# Minibinder design review: a Bacteroidales deaminase-reductase domain protein

The target is a bifunctional deaminase-reductase domain-containing protein from Bacteroidales.

Target sequence: MSKISIITAMTLDGFLPREDEELLKWIRSDKEGFAYWHERNTFTLPVGYSMLELICEKDDKDKFFTYTAEVSDRKGLELLHGLSIYHLIDGIVVYILPVTYGEGLSVSRQLPILYWQLHRSTAFNNGICRLVYHKVLQ

Starting minibinder, 89 residues: GKIVAMRAPAPPKDDGSKEVGLLLILEIPDDYDWEKKKRDFALDLNKKMKDVKTLDELKEFKNSKEFLDALKKYAPEGYKAKVEAEEID

Modelled complex:
């Protein structure tokens, strides 16, 4: 069965980082950032990819592709919304920036409401924490 | 040339062991449209890897004629490849 992971960034308090954040630029350009996960997938999902096709892919017992969906801007939040509604998310990679905004566009509120199992955590010298969560199957 | 990468997961095992797969890193000509070939290659690998489930089996498969012929079918002439068998995060 194919699996879908979102790869996202948020402030410590769960908001979408502004485009001028230097640490967001690092996440987008460094080999330990989003590129690490895109290099370790089968496919990267663009905004607007067919949710029906993904449902079919996940139902196909003989396919076991890994898909990643980058969520780091408003367009990415639209993709997150679709994936969440159709219950398609199997994993979450989150880069937490060491800043609190107090307000803004929420990433955390758009995540599926269920339990997640921490698979791995990494602290980088620039203050970013990367967390890898897998869906708890019950 | 340009560098492209993809992962080809092996079928999951029902015994609780970690999932495994191949990581492929290719150097290909700048003008080669890898994205047009990638889906068919991934599907072909799924078929060829249906019985390949352990890390040791992947290490044997990545050196097999079957795998190398599949890679030559979809990759451009003059490609360079690095293929590793690894556990999946």
């Amino acid at each position: 069965m194919s699996k879908i992971s979102i790869i996202t960034a948020m402030t410590l308090d769960g908001f979408l980082p502004r485009e001028d954040e230097e640490l967001l630029k690092w996440i987008r350009s460094d080999k330990e950032g989003f590129a690490y996960w895109h290099e370790r997938n089968t496919f990267t999902l663009p905004v607007g990819y067919s949710m029906l096709e993904l449902i079919c892919e996940k139902d196909d017992k003989d396919k076991f592709f890994t898909y990643t969906a980058e969520v780091s801007d408003r367009k990415g939040l639209e993709l997150l919304h679709g994936l969440s509604i159709y219950h398609l998310i199997d994993g979450i990679v989150v880069y937490i920036l060491p800043v609190t905004y107090g307000e803004g566009l929420s990433v955390s509120r758009q995540l599926p409401i269920l339990y997640w199992q921490l698979h791995r955590s990494t602290a980088f010298n620039n203050g970013i924490c990367r967390l890898v969560y897998h869906k708890v199957l019950q | 040339g340009k560098i492209v990468a993809m992962r080809a997961p092996a079928p999951p095992k029902d015994d609780g062991s970690k999932e495994v797969g191949l990581l492929l890193i290719l150097e290909i000509p700048d003008d080669y449209d890898w994205e047009k070939k990638k889906r068919d290659f991934a599907l072909d690998l799924n078929k060829k890897m249906k019985d390949v489930k352990t890390l040791d089996e992947l290490k044997e498969f990545k050196n097999s004629k079957e795998f190398l012929d599949a890679l030559k079918k979809y990759a451009p002439e003059g490609y360079k490849a690095k293929v590793e068998a690894e556990e999946i995060d």

The site centres on two target stretches, Tyr36 to Phe43 and Asp62 to Thr66. The binder's first strand runs along target Asn41 and Thr42, hydrogen-bonding to both through the backbone of its Arg7. Its first helix covers target Phe43, Phe64 and Phe65 with Lys38, Arg39, Ala42, Leu43 and Asn46, while its terminal Asp89 forms a salt bridge with target Arg120.

Every structure and binding outcome described here is computed rather than measured.

## 1. K38D/R39I

In terms of binding the target, K38D/R39I is predicted to make the binder far inferior to the running best, the starting design. Binder Lys38 originally hydrogen-bonds to the target's Thr42 backbone, and binder Arg39 pairs with target Glu57. The candidate has no reliable pose. Losing either interaction could be responsible.

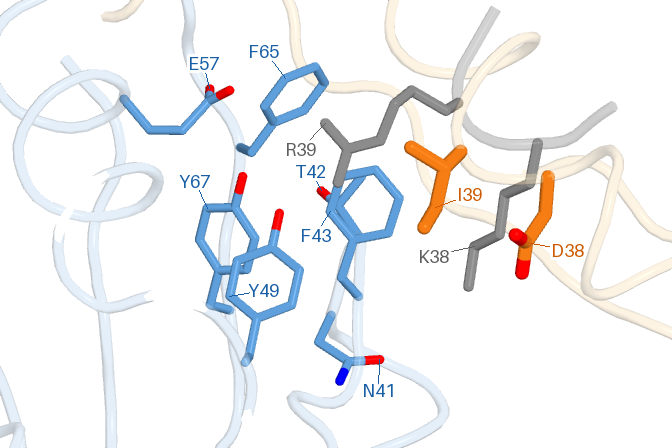
K38D/R39I near target Thr42, Phe43 and Glu57, with old side chains gray, new ones orange and target residues blue. Here and below, any dashes link polar atoms that lie close in one sampled model; the text counts only contacts that most of the models share.

## 2. K38Y/A42G

Binding-wise, the K38Y/A42G variant is modelled as severely impaired, and its placement is uncertain. Tyrosine may not reproduce the lysine's bond to target Thr42, while glycine removes the methyl group resting on target Phe65 and may loosen the helix.

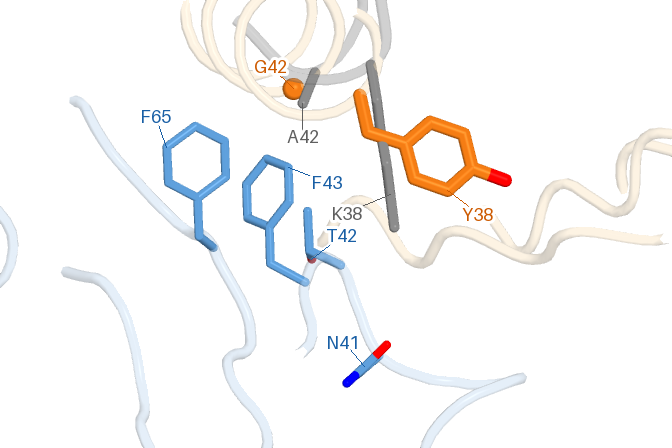
K38Y/A42G beside target Thr42, Phe43 and Phe65.

## 3. R7E/A42I

The R7E/A42I variant is expected to associate much less readily than the running best. It puts an acid where binder Arg7 bonds to the target's Arg40 backbone, and a bulky branch where alanine meets target Phe65. No dependable pose emerges, and the two effects cannot be separated.

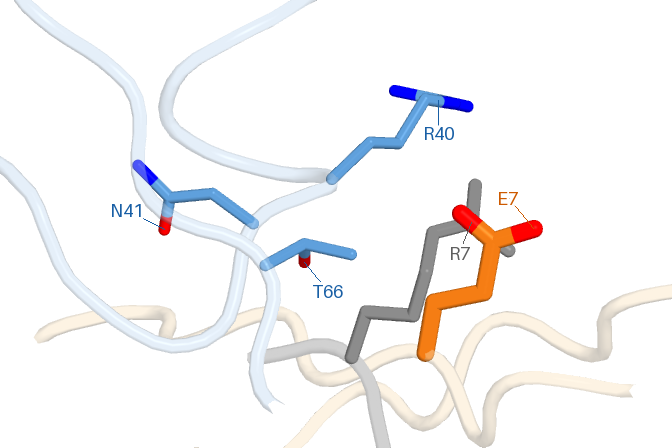
R7E laid onto the earlier design's pose, near target Arg40, Asn41 and Thr66.

## 4. M6E

Following M6E, predicted binding is much weaker, with no settled pose. Binder Met6 only grazes target Glu39, Asn41 and Thr42, so lost contacts explain little. A negative charge near that glutamate may be unwelcome.

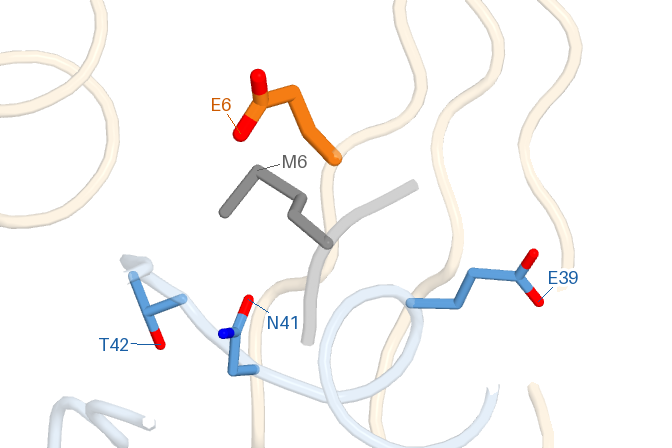
M6E beside target Glu39, Asn41 and Thr42.

## 5. A8Q/D51G

A8Q/D51G leaves the binder far inferior to the running best in computed binding. Neither original residue touches the target consistently, and the candidate cannot be placed reliably, so contacts do not explain the loss.

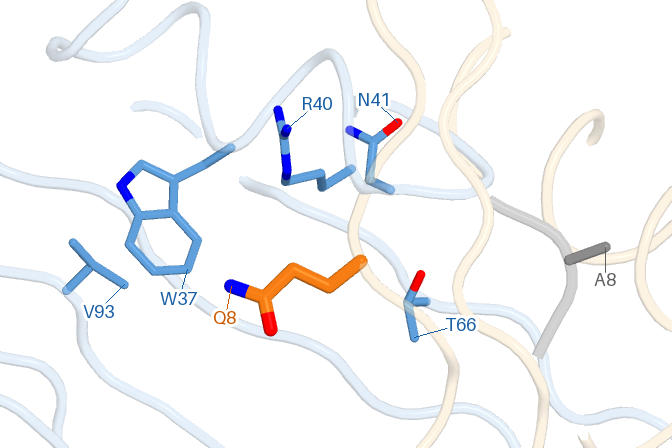
A8Q laid onto the earlier design's pose, near target Trp37, Arg40, Asn41 and Thr66.

## 6. R7E/L43Y

Predicted binding of the R7E/L43Y variant is greatly impaired. Glutamate cannot donate a side-chain hydrogen bond to the target's Arg40 backbone, and tyrosine may be too large where binder Leu43 lies against target Lys63 and Phe65. Both ideas are conjecture, as the pose is unresolved.

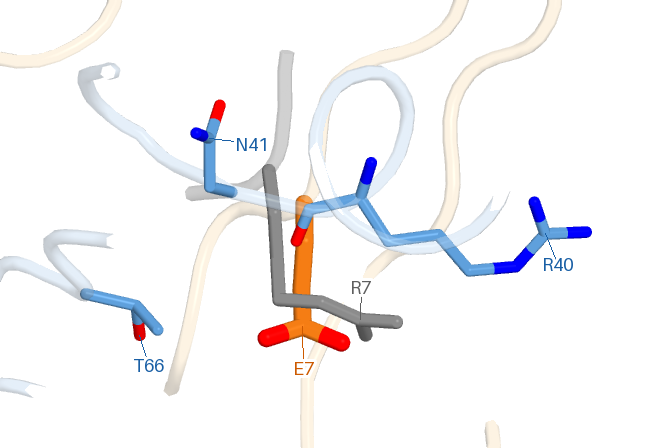
R7E beside target Arg40, Asn41 and Thr66.

## 7. A42G/N46G

The A42G/N46G variant is modelled to associate far less readily, without a convincing pose. The mutations remove side chains that touch target Phe65 and, at binder position 46, bond to the target's Phe64 backbone. Two glycines may also destabilize the helix.

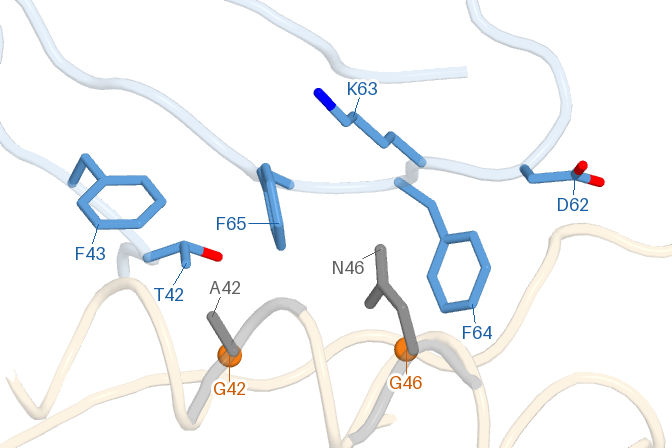
A42G/N46G laid onto the earlier design's pose, near target Phe43, Phe64 and Phe65.

## 8. R39F/N46L

Following R39F/N46L, the binder is expected to bind much more weakly, and its position is unclear. Hydrophobic side chains might seem to suit this aromatic patch, but these can form neither the salt bridge to target Glu57 nor the hydrogen bond to target Phe64.

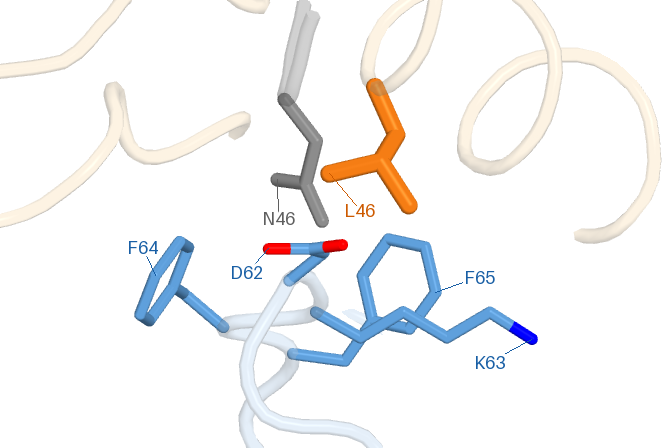
N46L beside target Asp62, Lys63, Phe64 and Phe65.

## 9. P11L/L43P

For binding the target, P11L/L43P is predicted to be far inferior to the running best, still the starting design. Binder Pro11 originally touches target Phe64, and binder Leu43 meets target Lys63 and Phe65. No trustworthy pose remains. Proline plausibly disrupts the helix, though the loop mutation may contribute.

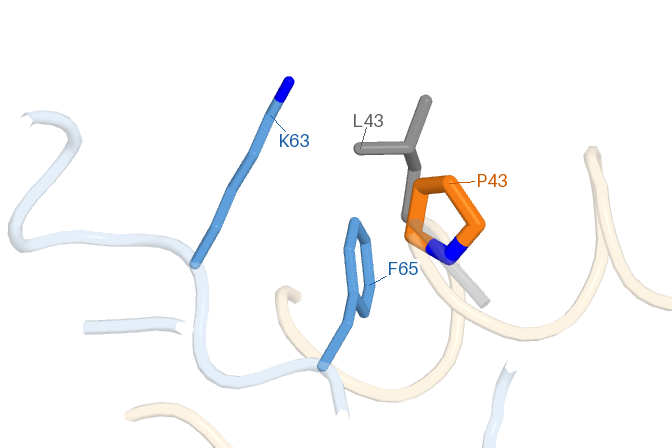
L43P beside target Lys63 and Phe65.

## 10. A5S

Binding-wise, the A5S variant is predicted to be greatly improved, and it becomes the running best. Serine rests against target Glu39 as alanine does, but contacts shift elsewhere. Binder Met6, Arg7 and Pro9 gain packing against target Thr42, Thr66 and Phe65, respectively.

Binder Arg7 loses both its hydrogen bond and its close like-charge approach to target Arg40, and binder Glu19 loses its salt bridge to target Lys3. The benefit may come from better seating of the whole strand.

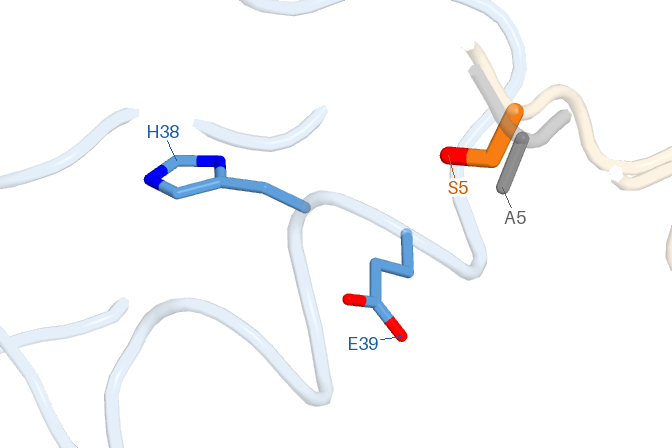
A5S beside target His38 and Glu39.

## 11. L24I

The L24I variant is computed to associate less readily than the running best. Neither side chain contacts the target steadily, so the effect is probably indirect. Binder Ser5, Met6 and Arg7 lose packing against target Glu39, Thr42 and Thr66, and that arginine again approaches the like charge of target Arg40.

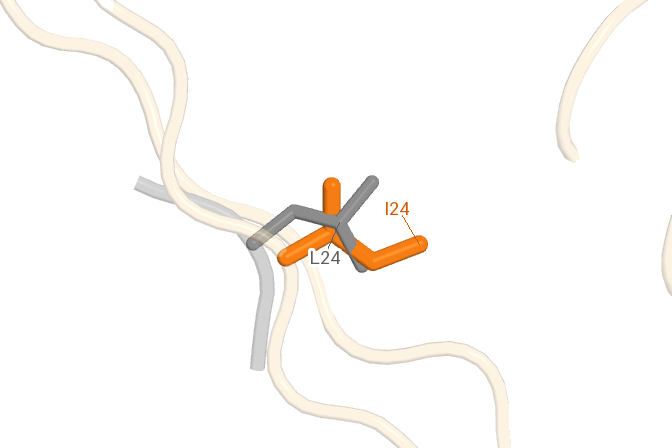
L24I, with no target residue close enough to be drawn.

## 12. A42V

Following A42V, modelled binding is much weaker. In the running best, binder Ala42 touches target Phe43 and Phe65. Valine keeps the latter but trades the former for target Thr42, and the three strand contacts gained with A5S disappear. A branched side chain seems to fit poorly here, perhaps displacing the binder.

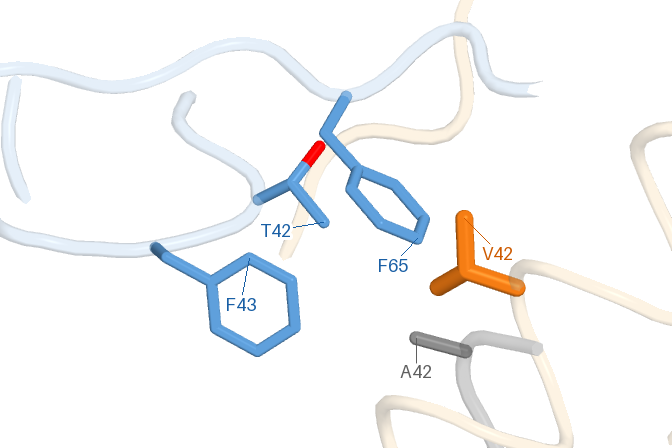
A42V beside target Thr42, Phe43 and Phe65.

## 13. R7Q

In terms of predicted binding, R7Q makes the binder far inferior to the running best. Glutamine bonds to the target's Arg40 backbone, but backbone pairing with target Asn41 and packing against target Thr66 are lost. Binder Arg39 also comes close to target Lys63, another positive charge. Both the poorer pairing and this repulsion may contribute.

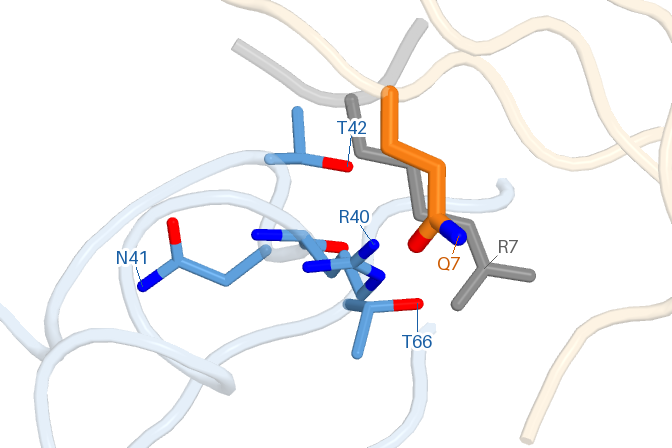
R7Q beside target Arg40, Asn41, Thr42 and Thr66.

## 14. N46G

Computed binding of the N46G variant is impaired. In the running best, binder Asn46 bonds to the backbones of target Asp62 and Phe64 and lies against target Lys63 and Phe65. Glycine makes no lasting contact, suggesting that the amide helps hold this target loop.

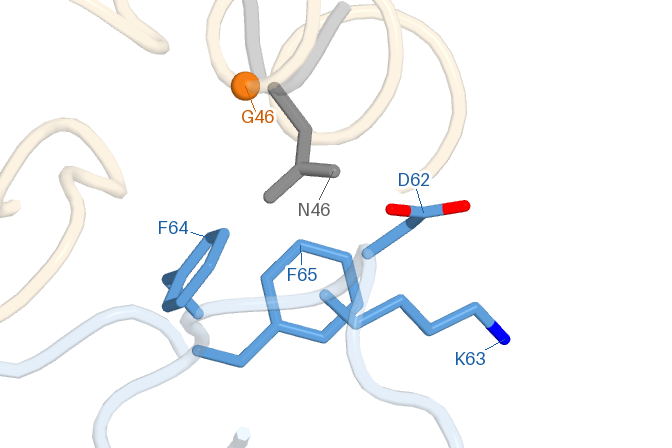
N46G beside target Asp62, Lys63, Phe64 and Phe65.

## 15. R7Q/R39Y

The R7Q/R39Y variant is predicted to associate more readily, and both mutations join A5S in the running best. Binder Tyr39 keeps the contact with target Phe43, adds target Phe65 and hydrogen-bonds to target Lys63. Binder Gln7 now retains backbone pairing with target Asn41 while bonding to the target's Thr66 and Arg40 backbone.

Since R7Q alone fares much worse, R39Y accounts for the recovery, plausibly by replacing repulsion with a hydrogen bond and broader aromatic packing. Whether glutamine outperforms arginine alongside this tyrosine is untested.

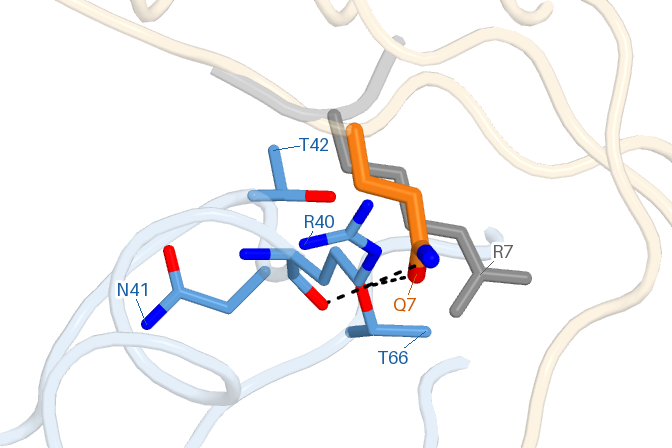
R7Q beside target Arg40, Asn41, Thr42 and Thr66.

## 16. Q7E

Following Q7E, the binder is expected to bind much more weakly. Its backbone still bonds to target Asn41 and Thr42, but the side-chain bonds to target Arg40 and Thr66 vanish. Glutamate has nearly glutamine's shape without its hydrogen-bond donor, and the nearby target arginine apparently does not compensate.

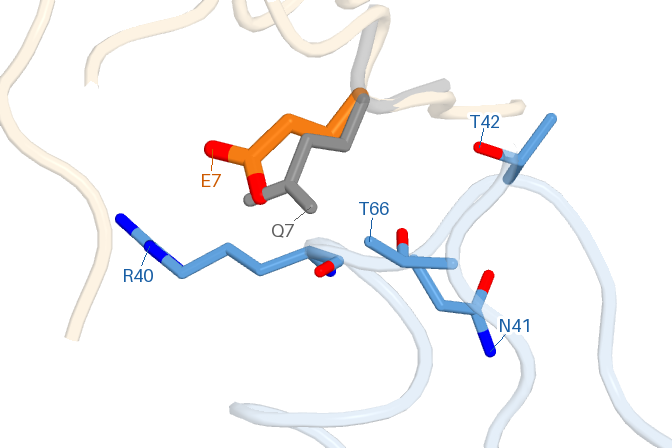
Q7E beside target Arg40, Asn41, Thr42 and Thr66.

## What this target wants from a binder

The best design overall is candidate 15, carrying A5S/R7Q/R39Y, with a confidently modelled interface and far better predicted binding than the start.

Final sequence: GKIVSMQAPAPPKDDGSKEVGLLLILEIPDDYDWEKKKYDFALDLNKKMKDVKTLDELKEFKNSKEFLDALKKYAPEGYKAKVEAEEID

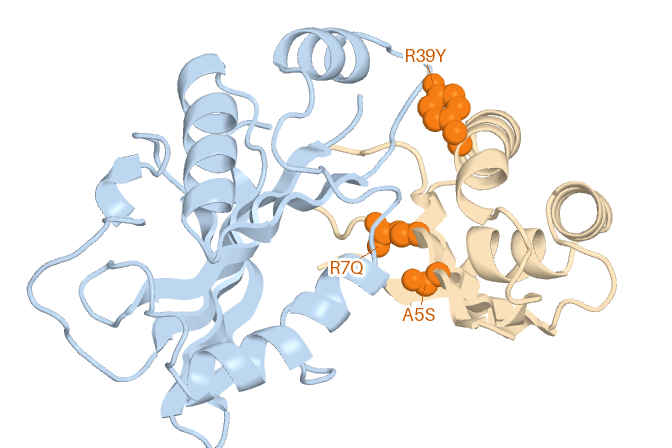
The final complex, with the target pale blue, the binder pale orange and the A5S/R7Q/R39Y side chains as orange spheres.

The predictions favor a binder strand whose backbone bonds to target Asn41 and Thr42. Serine is preferred to alanine at binder position 5, and in the final complex it bonds to the target's Glu39 backbone. Binder position 7 appears to need a hydrogen-bond donor: arginine, or glutamine when Tyr39 accompanies it.

On the binder helix, they favor aromatic Tyr39 and small Ala42 against the target's phenylalanines, with the Asn46 amide bonding to the target's loop backbone. Binder Lys38 and Leu43 are reasonable to keep, although they are only mutated alongside other residues. Binder Pro9 and Asp89 also contact the target, but alternatives are untested.

The predictions argue against glutamate at binder positions 6 and 7, isoleucine at 24, branching at 42 and glycine at 46. Even conservative mutations can disturb the modelled strand contacts from a distance, so strand and helix are best judged together.